# Designing a minibinder for methyltransferase-like protein 5

The starting design is a 63-residue minibinder that sets a helix and several strands against its target, methyltransferase-like protein 5.

Target sequence: MESSFGDLQGKVVADLGCGCGMLAIGTVMMGATVAFGFDIDGEALQICQENLEELEVPAIELIQTDVKLLGGDQSKFHKFFDTVVLNPPFGTKHNHGSDMEFLKVALDISKTAVYSLHKTATRSHIVKKAADWGVKMKVLAQLRYDLPSTYKFHKKKSIDIEVDFIRFSHK

Starting design: SRRRRQRRRLERIFSRRGARVEPTENPSLVLIRFPNGWVLAVLLSEESDDPIIIVAGPDIRLV

Predicted starting complex, target first:
Amino acid sequence: MESSFGDLQGKVVADLGCGCGMLAIGTVMMGATVAFGFDIDGEALQICQENLEELEVPAIELIQTDVKLLGGDQSKFHKFFDTVVLNPPFGTKHNHGSDMEFLKVALDISKTAVYSLHKTATRSHIVKKAADWGVKMKVLAQLRYDLPSTYKFHKKKSIDIEVDFIRFSHK
Amino acid sequence: SRRRRQRRRLERIFSRRGARVEPTENPSLVLIRFPNGWVLAVLLSEESDDPIIIVAGPDIRLV
Repeated sequence: MESSFGDLQGKVVADLGCGCGMLAIGTVMMGATVAFGFDIDGEALQICQENLEELEVPAIELIQTDVKLLGGDQSKFHKFFDTVVLNPPFGTKHNHGSDMEFLKVALDISKTAVYSLHKTATRSHIVKKAADWGVKMKVLAQLRYDLPSTYKFHKKKSIDIEVDFIRFSHK
Repeated sequence: SRRRRQRRRLERIFSRRGARVEPTENPSLVLIRFPNGWVLAVLLSEESDDPIIIVAGPDIRLV
């Protein structure tokens, strides 16, 4: 029997803003039939290709595009993917979309579920947007990250952030 | 336990690619460390048979 959600095993997955591709790779290793990695940054996708070769992971397709172009009711990708995952910004090159814009695109192109990370401080805003969009959401975990500080004169060497890991689902 | 089965499953899946499954102080959370320096954080569940991938990134440190 698949998991209680069943969102990866045997499914078609998209990774929006995939960067070097490790999240997409993880989904295939967990049993996704195929994953599509989308990123506007060609240098990031080249690193992703190198990771695929090094780790010998098949069934990942890389597409260089502006993720914002994938959404909307008339998109060829409308409700095409079973599951969409959003990679956090911590380890990726610069991406130009806001996380809410990427989340909306992810919802447009997914049939079943979207998994995303959002700062815990924004939870009430996320709840409101999910209600406005008519989707369900469930916070699956709350994580604390230590991020390296770039300021040499600060007393703290890192800055803790809290993030929610959220599953959004249709209906 | 269901978490222990999930940890063993992750070990089977990822060790074939040279990755290591590492515990954290949170019993529901494990890290999968790849030779290229990347880490997947994976949530173990007592409510389902399948773990859930949370996040990927270099130098992930959970507190």

The binder's helix lays Leu10, Ile13, Phe14 and Arg17 over a target patch formed by Met29, Met30 and Leu55. Binder residues Phe34, Trp38 and Leu40 gather around target Met22. The binder's fourth strand, from Ile52 to Ala56, meets hydrophobic target residues including Leu23, Leu117, Leu143 and Phe165, while its fifth pairs with the target backbone around Arg144 and Asp146.

All structures and effects here are computed, and none has been confirmed by experiment. Each design is compared with the reference, the best design up to that point.

## Design 1: Trp38Arg

What happens when arginine replaces the tryptophan in the binder's third strand?

Prediction: The change is expected to help, and this design becomes the reference. Arginine keeps tryptophan's contacts with target Cys20 and Met22, probably through its long hydrocarbon stem. Farther away, the strand pairing shifts: binder Arg61 now hydrogen bonds to the backbone of target Arg144, and binder Val63 to that of Gln142. Binder Ile60 gains target Leu143, while binder Ala56 loses target Met22 and Leu23. The benefit may lie in this rearrangement.

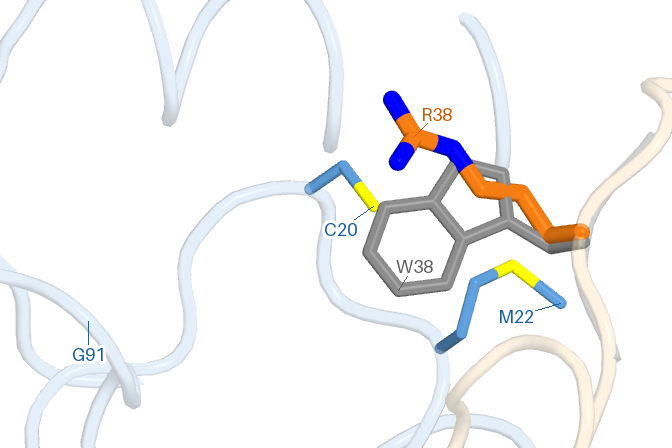
Trp38Arg beside target Cys20, Met22 and Gly91, with the old side chain in gray, the new one in orange and target residues in blue. Only one of the repeated predictions is pictured each time, with dashes for its possible hydrogen bonds; the text counts only contacts that most of the models share.

## Design 2: Ile60Glu

How does a negative charge fare in the binder's fifth strand?

Prediction: It is predicted to be tolerated, with no real gain, so the reference stays. Isoleucine rests against target Leu143 and Tyr145. Glutamate keeps Tyr145, trades Leu143 for Leu147 and hydrogen bonds to the target backbone at Phe90 and Gly91. The newly acquired strand pairing with target Arg144 and Gln142 disappears, so gains and losses may cancel.

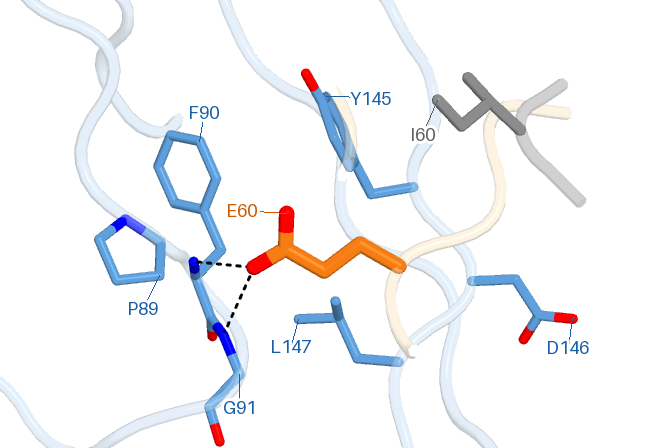
Ile60Glu near target Phe90, Gly91, Tyr145 and Leu147, with the old binder laid onto the new pose.

## Design 3: Leu40Arg

What does arginine do in place of leucine in the third strand?

Prediction: The predicted effect is strongly negative. In the reference, binder Leu40 lies against target Met22, whereas the variant cannot be placed on the target with confidence. A plausible cause is that a long, charged side chain fits poorly in this greasy spot.

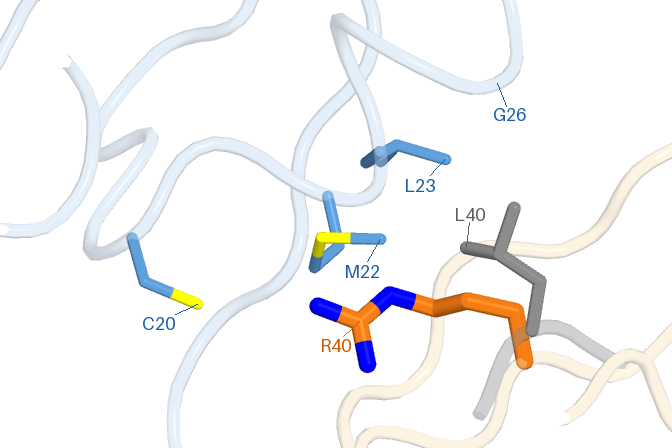
Leu40Arg near target Cys20, Met22, Leu23 and Gly26, with the variant laid onto the earlier design's pose.

## Design 4: Ile60Met

What if binder position 60 holds a flexible, unbranched hydrophobic residue?

Prediction: The design is level with the reference in silico and is not adopted. Methionine gives up isoleucine's contacts with target Leu143 and Tyr145 and finds no lasting partner. Binder Leu40 also loses target Met22. That this costs so little suggests position 60 is forgiving.

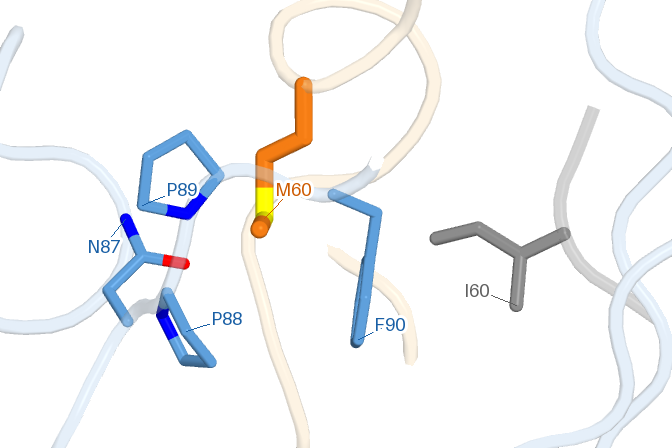
Ile60Met near target Asn87, Pro88, Pro89 and Phe90, with the old binder laid onto the new pose.

## Design 5: Phe34His

How does histidine compare with phenylalanine in the binder's second strand?

Prediction: It underperforms badly in silico. Phenylalanine bridges target Met22, Met29 and Leu55, and with histidine no reliable binding arrangement emerges. The smaller, more polar ring is probably a poor match for these nonpolar neighbors.

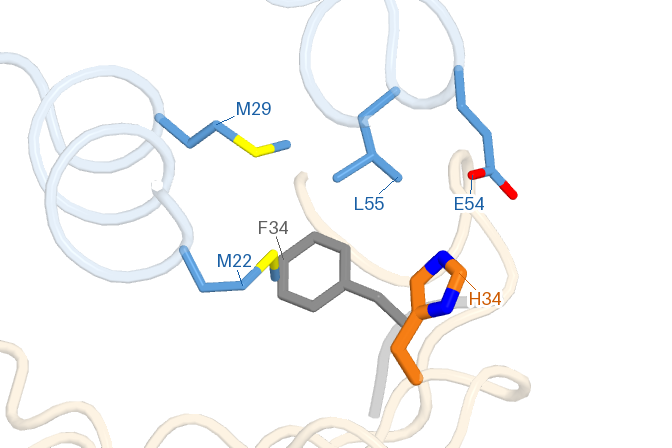
Phe34His with target Met22, Met29, Glu54 and Leu55.

## Design 6: Ile60Val

What comes of shortening binder Ile60 by one carbon?

Prediction: The change is predicted to be advantageous, and it joins Trp38Arg in the reference. Valine touches target Leu143 and Tyr145 just as isoleucine does, so the contacts do not explain the gain. A compact residue that favors strands may simply sit more comfortably here.

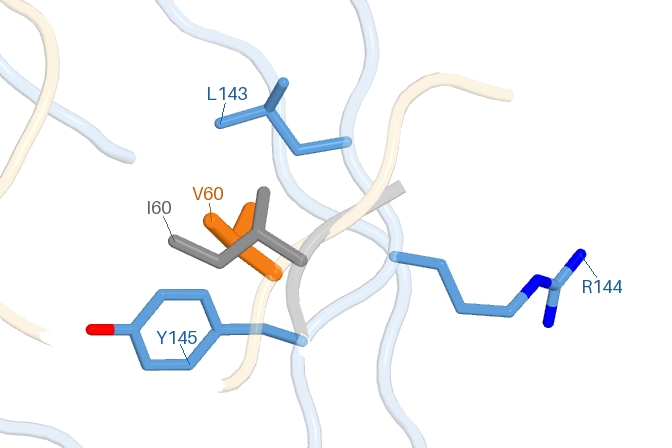
Ile60Val with target Leu143, Arg144 and Tyr145.

## Design 7: Leu40Gln/Pro51Gly/Arg61Gln

What is the joint effect of two glutamines and a glycine at separate parts of the interface?

Prediction: The combination is expected to hurt severely. In the reference, binder Leu40 covers target Met22, binder Pro51 touches target Met30, and binder Arg61 forms salt bridges with target Asp146 and Asp160. The variant has no dependable placement. Lost hydrophobic contact, a looser loop and lost charge pairing could each contribute, and none can be singled out.

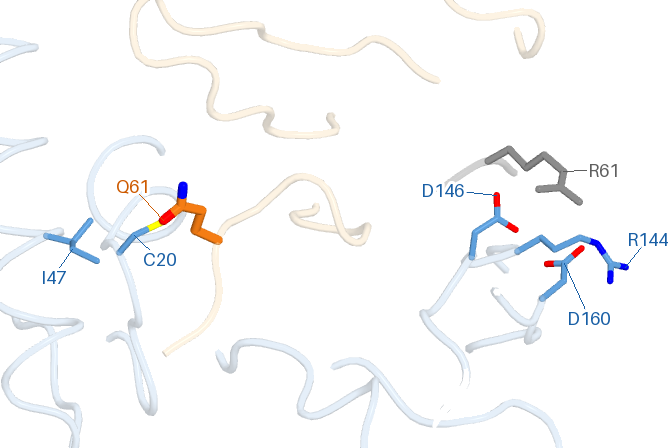
Arg61Gln with target Arg144, Asp146 and Asp160, and the variant laid onto the earlier design's pose.

## Design 8: Ile54Leu

Does moving a side-chain branch matter in the binder's fourth strand?

Prediction: The predicted effect is neutral, and the reference is unchanged. Both isomers nestle against target Leu143 and Phe165, so this patch appears to accept either shape. Binder Asp59 loses some contact with target Asp146, at no evident cost.

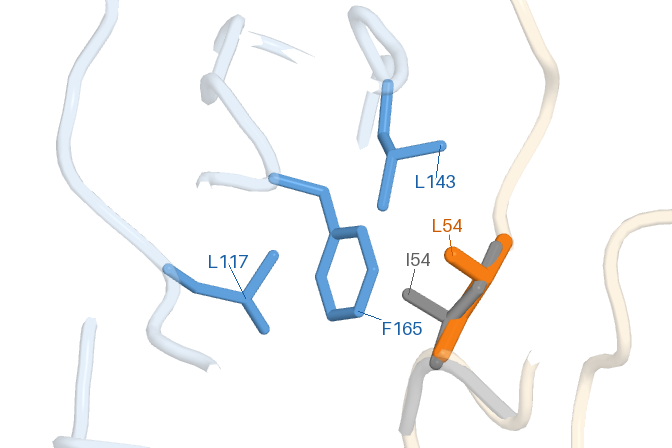
Ile54Leu with target Leu117, Leu143 and Phe165.

## Design 9: Arg38Ala

What follows from trimming binder Arg38 to a methyl group?

Prediction: The change is predicted to be highly damaging. Alanine still touches target Met22 but no longer reaches Cys20. Tryptophan and arginine both span the pair, which suggests that this position needs reach.

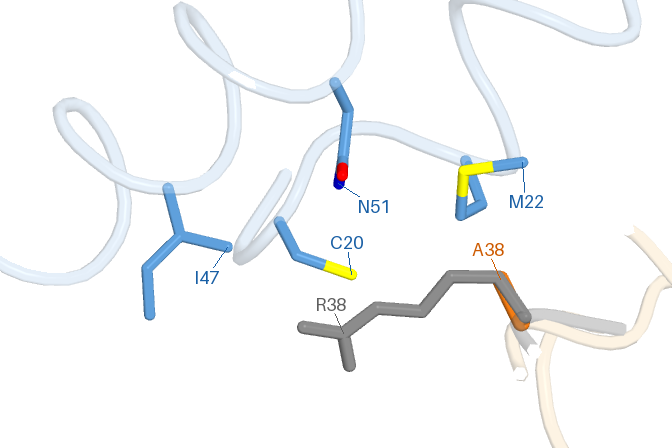
Arg38Ala with target Cys20, Met22, Ile47 and Asn51.

## Design 10: Phe14Gln/Val55Glu/Val60Pro

How does the binder respond to simultaneous changes in its helix and its fourth and fifth strands?

Prediction: It falls far below the reference in silico. Beforehand, binder Phe14 lies on target Met29 and Met30, binder Val55 on target Leu117, and binder Val60 on target Leu143 and Tyr145. Afterward, the complex cannot be modelled with confidence. Polar groups at hydrophobic sites and a proline within a strand are all plausible causes, but their effects cannot be separated.

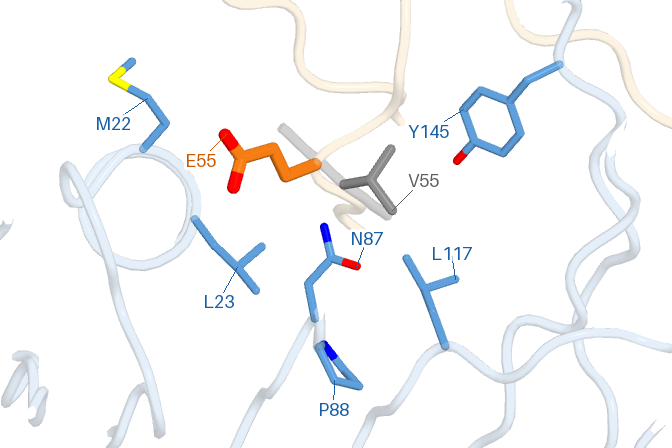
Val55Glu with target residues including Leu23, Pro88, Leu117 and Tyr145.

## Design 11: Asn26Asp

What does a negative charge do in the binder loop at position 26?

Prediction: The change is expected to hurt. Neither asparagine nor aspartate makes sustained contact with the target. Elsewhere, binder Asp50 gains a hydrogen bond to target Ser4, and binder Asp59 loses some contact with target Asp146. These shifts offer no clear explanation, and the effect may be indirect.

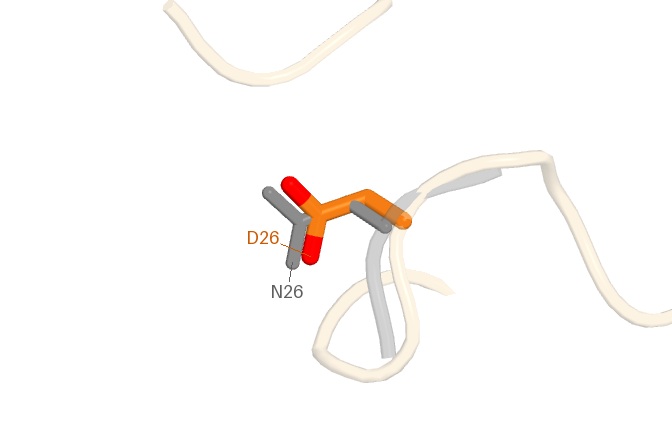
Asn26Asp, with no target residue close enough to be drawn.

## Design 12: Val63Tyr

What if the binder's chain ends in an aromatic residue?

Prediction: The predicted effect is sharply negative. Valine hydrogen bonds to the backbone of target Gln142 and fits against Gln142, Leu143 and Arg144, while tyrosine only grazes Arg144. Binder Arg61 also loses its salt bridge to target Asp160. The bulky ring seems to unseat this end of the strand pairing.

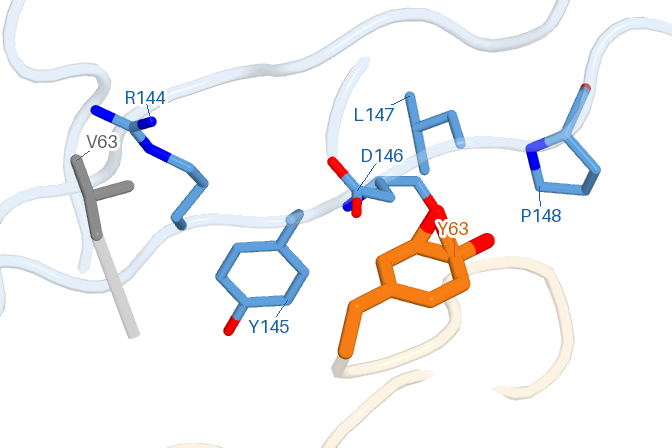
Val63Tyr near target Arg144, Tyr145, Asp146, Leu147 and Pro148, with the old binder laid onto the new pose.

## Design 13: Ile53Leu/Ile54Leu/Asp59Asn

How do two leucines in the fourth strand combine with an asparagine in the following loop?

Prediction: The design outperforms the reference in silico, and all three changes are carried forward. Binder Leu53 keeps target Leu23, Gly26 and Met30 and adds Thr27, while binder Leu54 stays on target Leu143 and Phe165. Binder Asn59 retains the backbone hydrogen bond to target Asp146 without placing a negative charge beside it. Elsewhere, binder Asp50 gains target Ser4 and binder Leu10 loses target Met30.

Ile54Leu alone is neutral, so fuller packing at 53 or less repulsion at 59 may be responsible, though neither is tested separately.

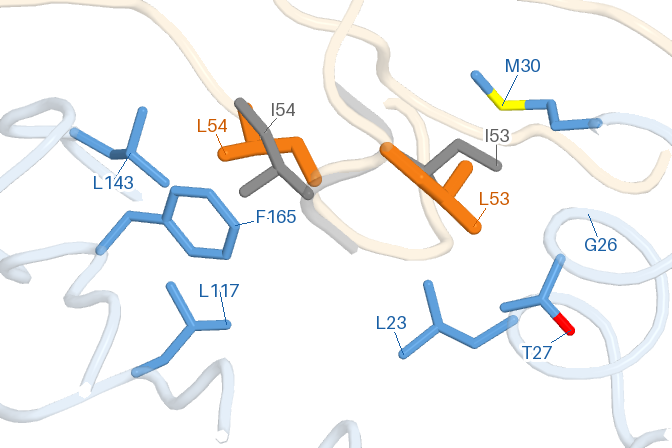
Ile53Leu and Ile54Leu with target Leu23, Gly26, Thr27, Met30, Leu117, Leu143 and Phe165.

## Design 14: Arg17Met

What happens when methionine takes the place of this arginine in the binder's helix?

Prediction: The swap is expected to hurt considerably. Arginine leans on target Met29 and hydrogen bonds to the target backbone at Leu55 and Glu56. Methionine touches Met29 and Leu55 but cannot donate those bonds, and binder Phe34 loses target Met29. Extra hydrophobic contact apparently cannot replace the polar anchor.

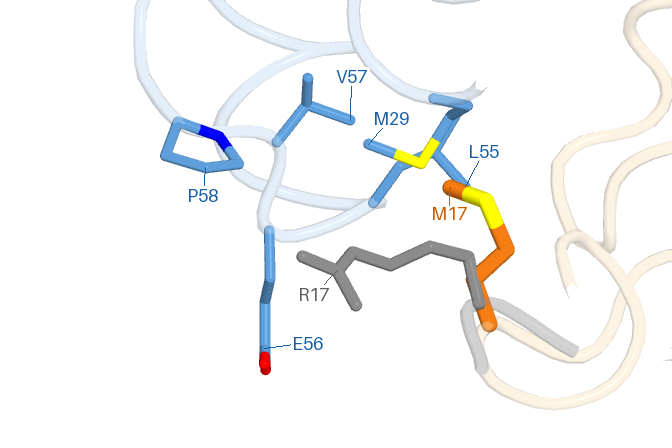
Arg17Met with target Met29, Leu55, Glu56, Val57 and Pro58.

## Design 15: Ile52Met

How does methionine fare at the start of the binder's fourth strand?

Prediction: It is predicted to be very damaging. Methionine keeps isoleucine's contact with target Phe165 and adds Leu140. Along the strand, however, binder Val55 leaves target Leu117 for Leu23 and Asn87. The longer side chain may push the strand out of its seat, so an added contact need not mean a better fit.

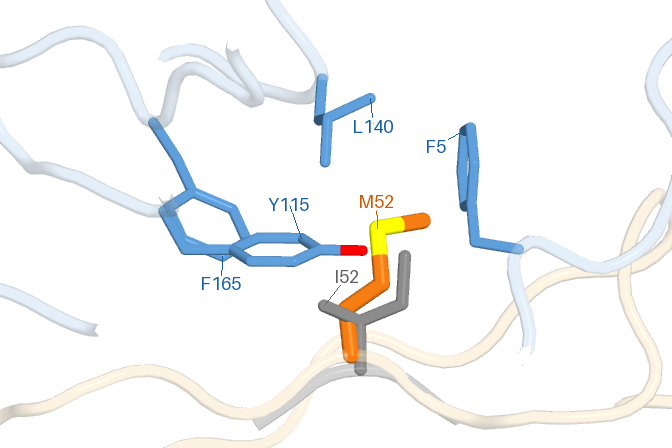
Ile52Met with target Phe5, Tyr115, Leu140 and Phe165.

## Design 16: Ile13Asp

What is the effect of an acidic residue at position 13 of the binder's helix?

Prediction: The change is predicted to be tolerated, performing about like the reference, and is not kept. Isoleucine rests on target Met29, which aspartate scarcely reaches. Meanwhile binder Phe34 picks up target Ile25, and binder Asn36 picks up target Leu55. Position 13 probably lies at the rim of the patch, where a lost contact is easily absorbed.

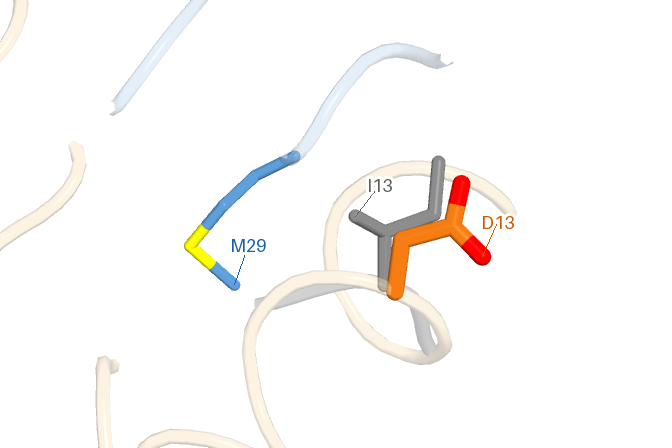
Ile13Asp beside target Met29.

## Design 17: Leu54Met

How does an unbranched side chain compare at binder position 54?

Prediction: It underperforms in silico. Methionine meets the same target residues as leucine, Leu143 and Phe165, so the contacts alone do not account for the drop. Since isoleucine and leucine perform alike, the site may prefer a branched, less flexible shape.

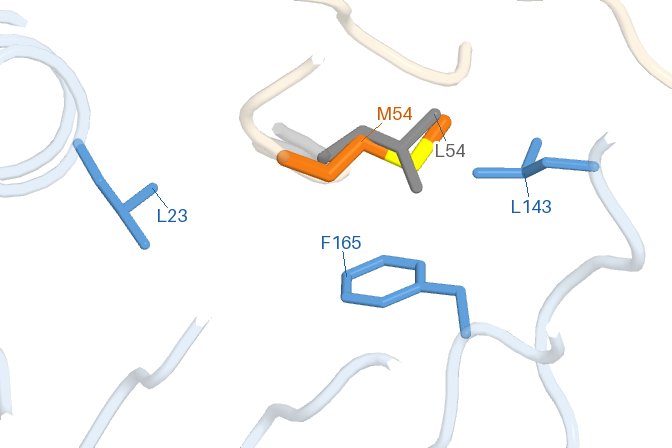
Leu54Met with target Leu23, Leu143 and Phe165.

## Design 18: Arg17Phe

What does an aromatic ring do at binder position 17?

Prediction: The predicted effect is heavily negative. Phenylalanine preserves the contact with target Met29 but loses arginine's hydrogen bonds to the target backbone at Leu55 and Glu56. Methionine shares this loss and this outcome, strengthening the inference that arginine's polar tip matters.

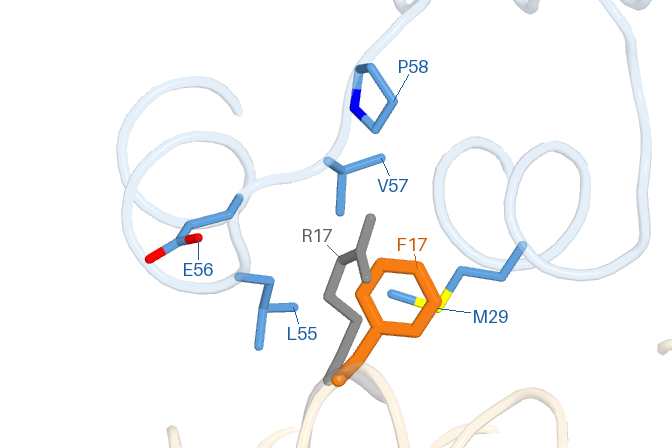
Arg17Phe with target Met29, Leu55, Glu56, Val57 and Pro58.

## Design 19: Glu47Tyr

What if tyrosine replaces glutamate in the binder loop near the target's N-terminus?

Prediction: The change is expected to hurt a great deal. Glutamate only brushes target Met1 and Glu2, whereas tyrosine settles against Glu2, and binder Leu10 regains target Met30. Nothing in these contacts explains so large a decline.

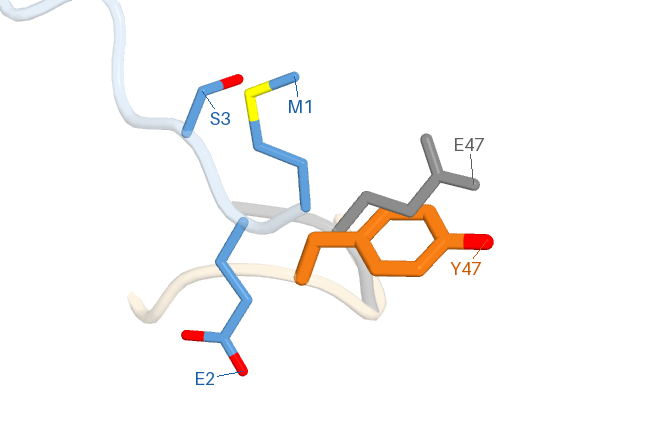
Glu47Tyr with target Met1, Glu2 and Ser3.

## The resulting design

The best design overall is Design 13, which carries Trp38Arg/Ile53Leu/Ile54Leu/Asp59Asn/Ile60Val. It far outperforms the start in silico, and its interface is predicted with confidence.

Final sequence: SRRRRQRRRLERIFSRRGARVEPTENPSLVLIRFPNGRVLAVLLSEESDDPILLVAGPNVRLV

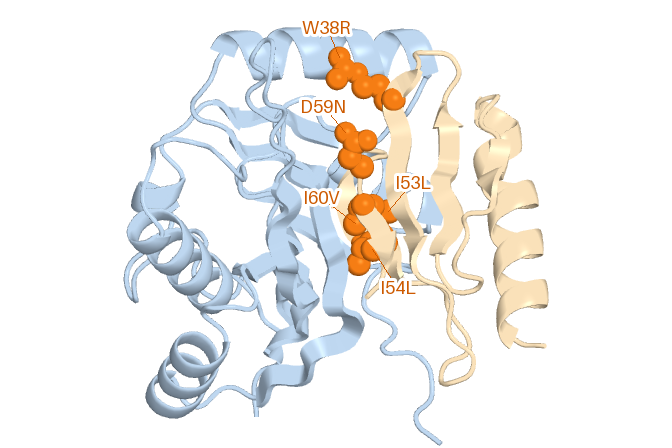
The whole final complex, with the target in pale blue, the binder in pale orange and side chains that differ from the start as orange spheres.

## What this target wants from a binder

The predictions favor nonpolar cover for the target's Met22, Met29 and Met30 surface. Binder Phe34 and Leu40 supply it, and histidine and arginine, respectively, are poor replacements. Binder Phe14 and Leu53 also sit on this surface, though neither is changed alone. Two binder positions favor arginine: 17, which hydrogen bonds to the target backbone at Leu55 and Glu56, and 38, which reaches target Cys20 and Met22.

Against target Leu143 and Phe165, the predictions favor branched hydrophobic residues, with isoleucine at binder position 52 and leucine or isoleucine at 54. Along the target strand from Gln142 to Asp146, they favor backbone pairing with compact valines at binder positions 60 and 63. Between these, binder Arg61 pairs its charge with target Asp146 and Asp160.

Binder positions 13 and 60 appear the most forgiving. The changes to avoid, on these predictions, are a hydrophobic residue at 17, a very short one at 38, methionine at 52 or 54, and tyrosine at 63. Even the binder's peripheral loops call for care, since aspartate at 26 and tyrosine at 47 are both expected to hurt.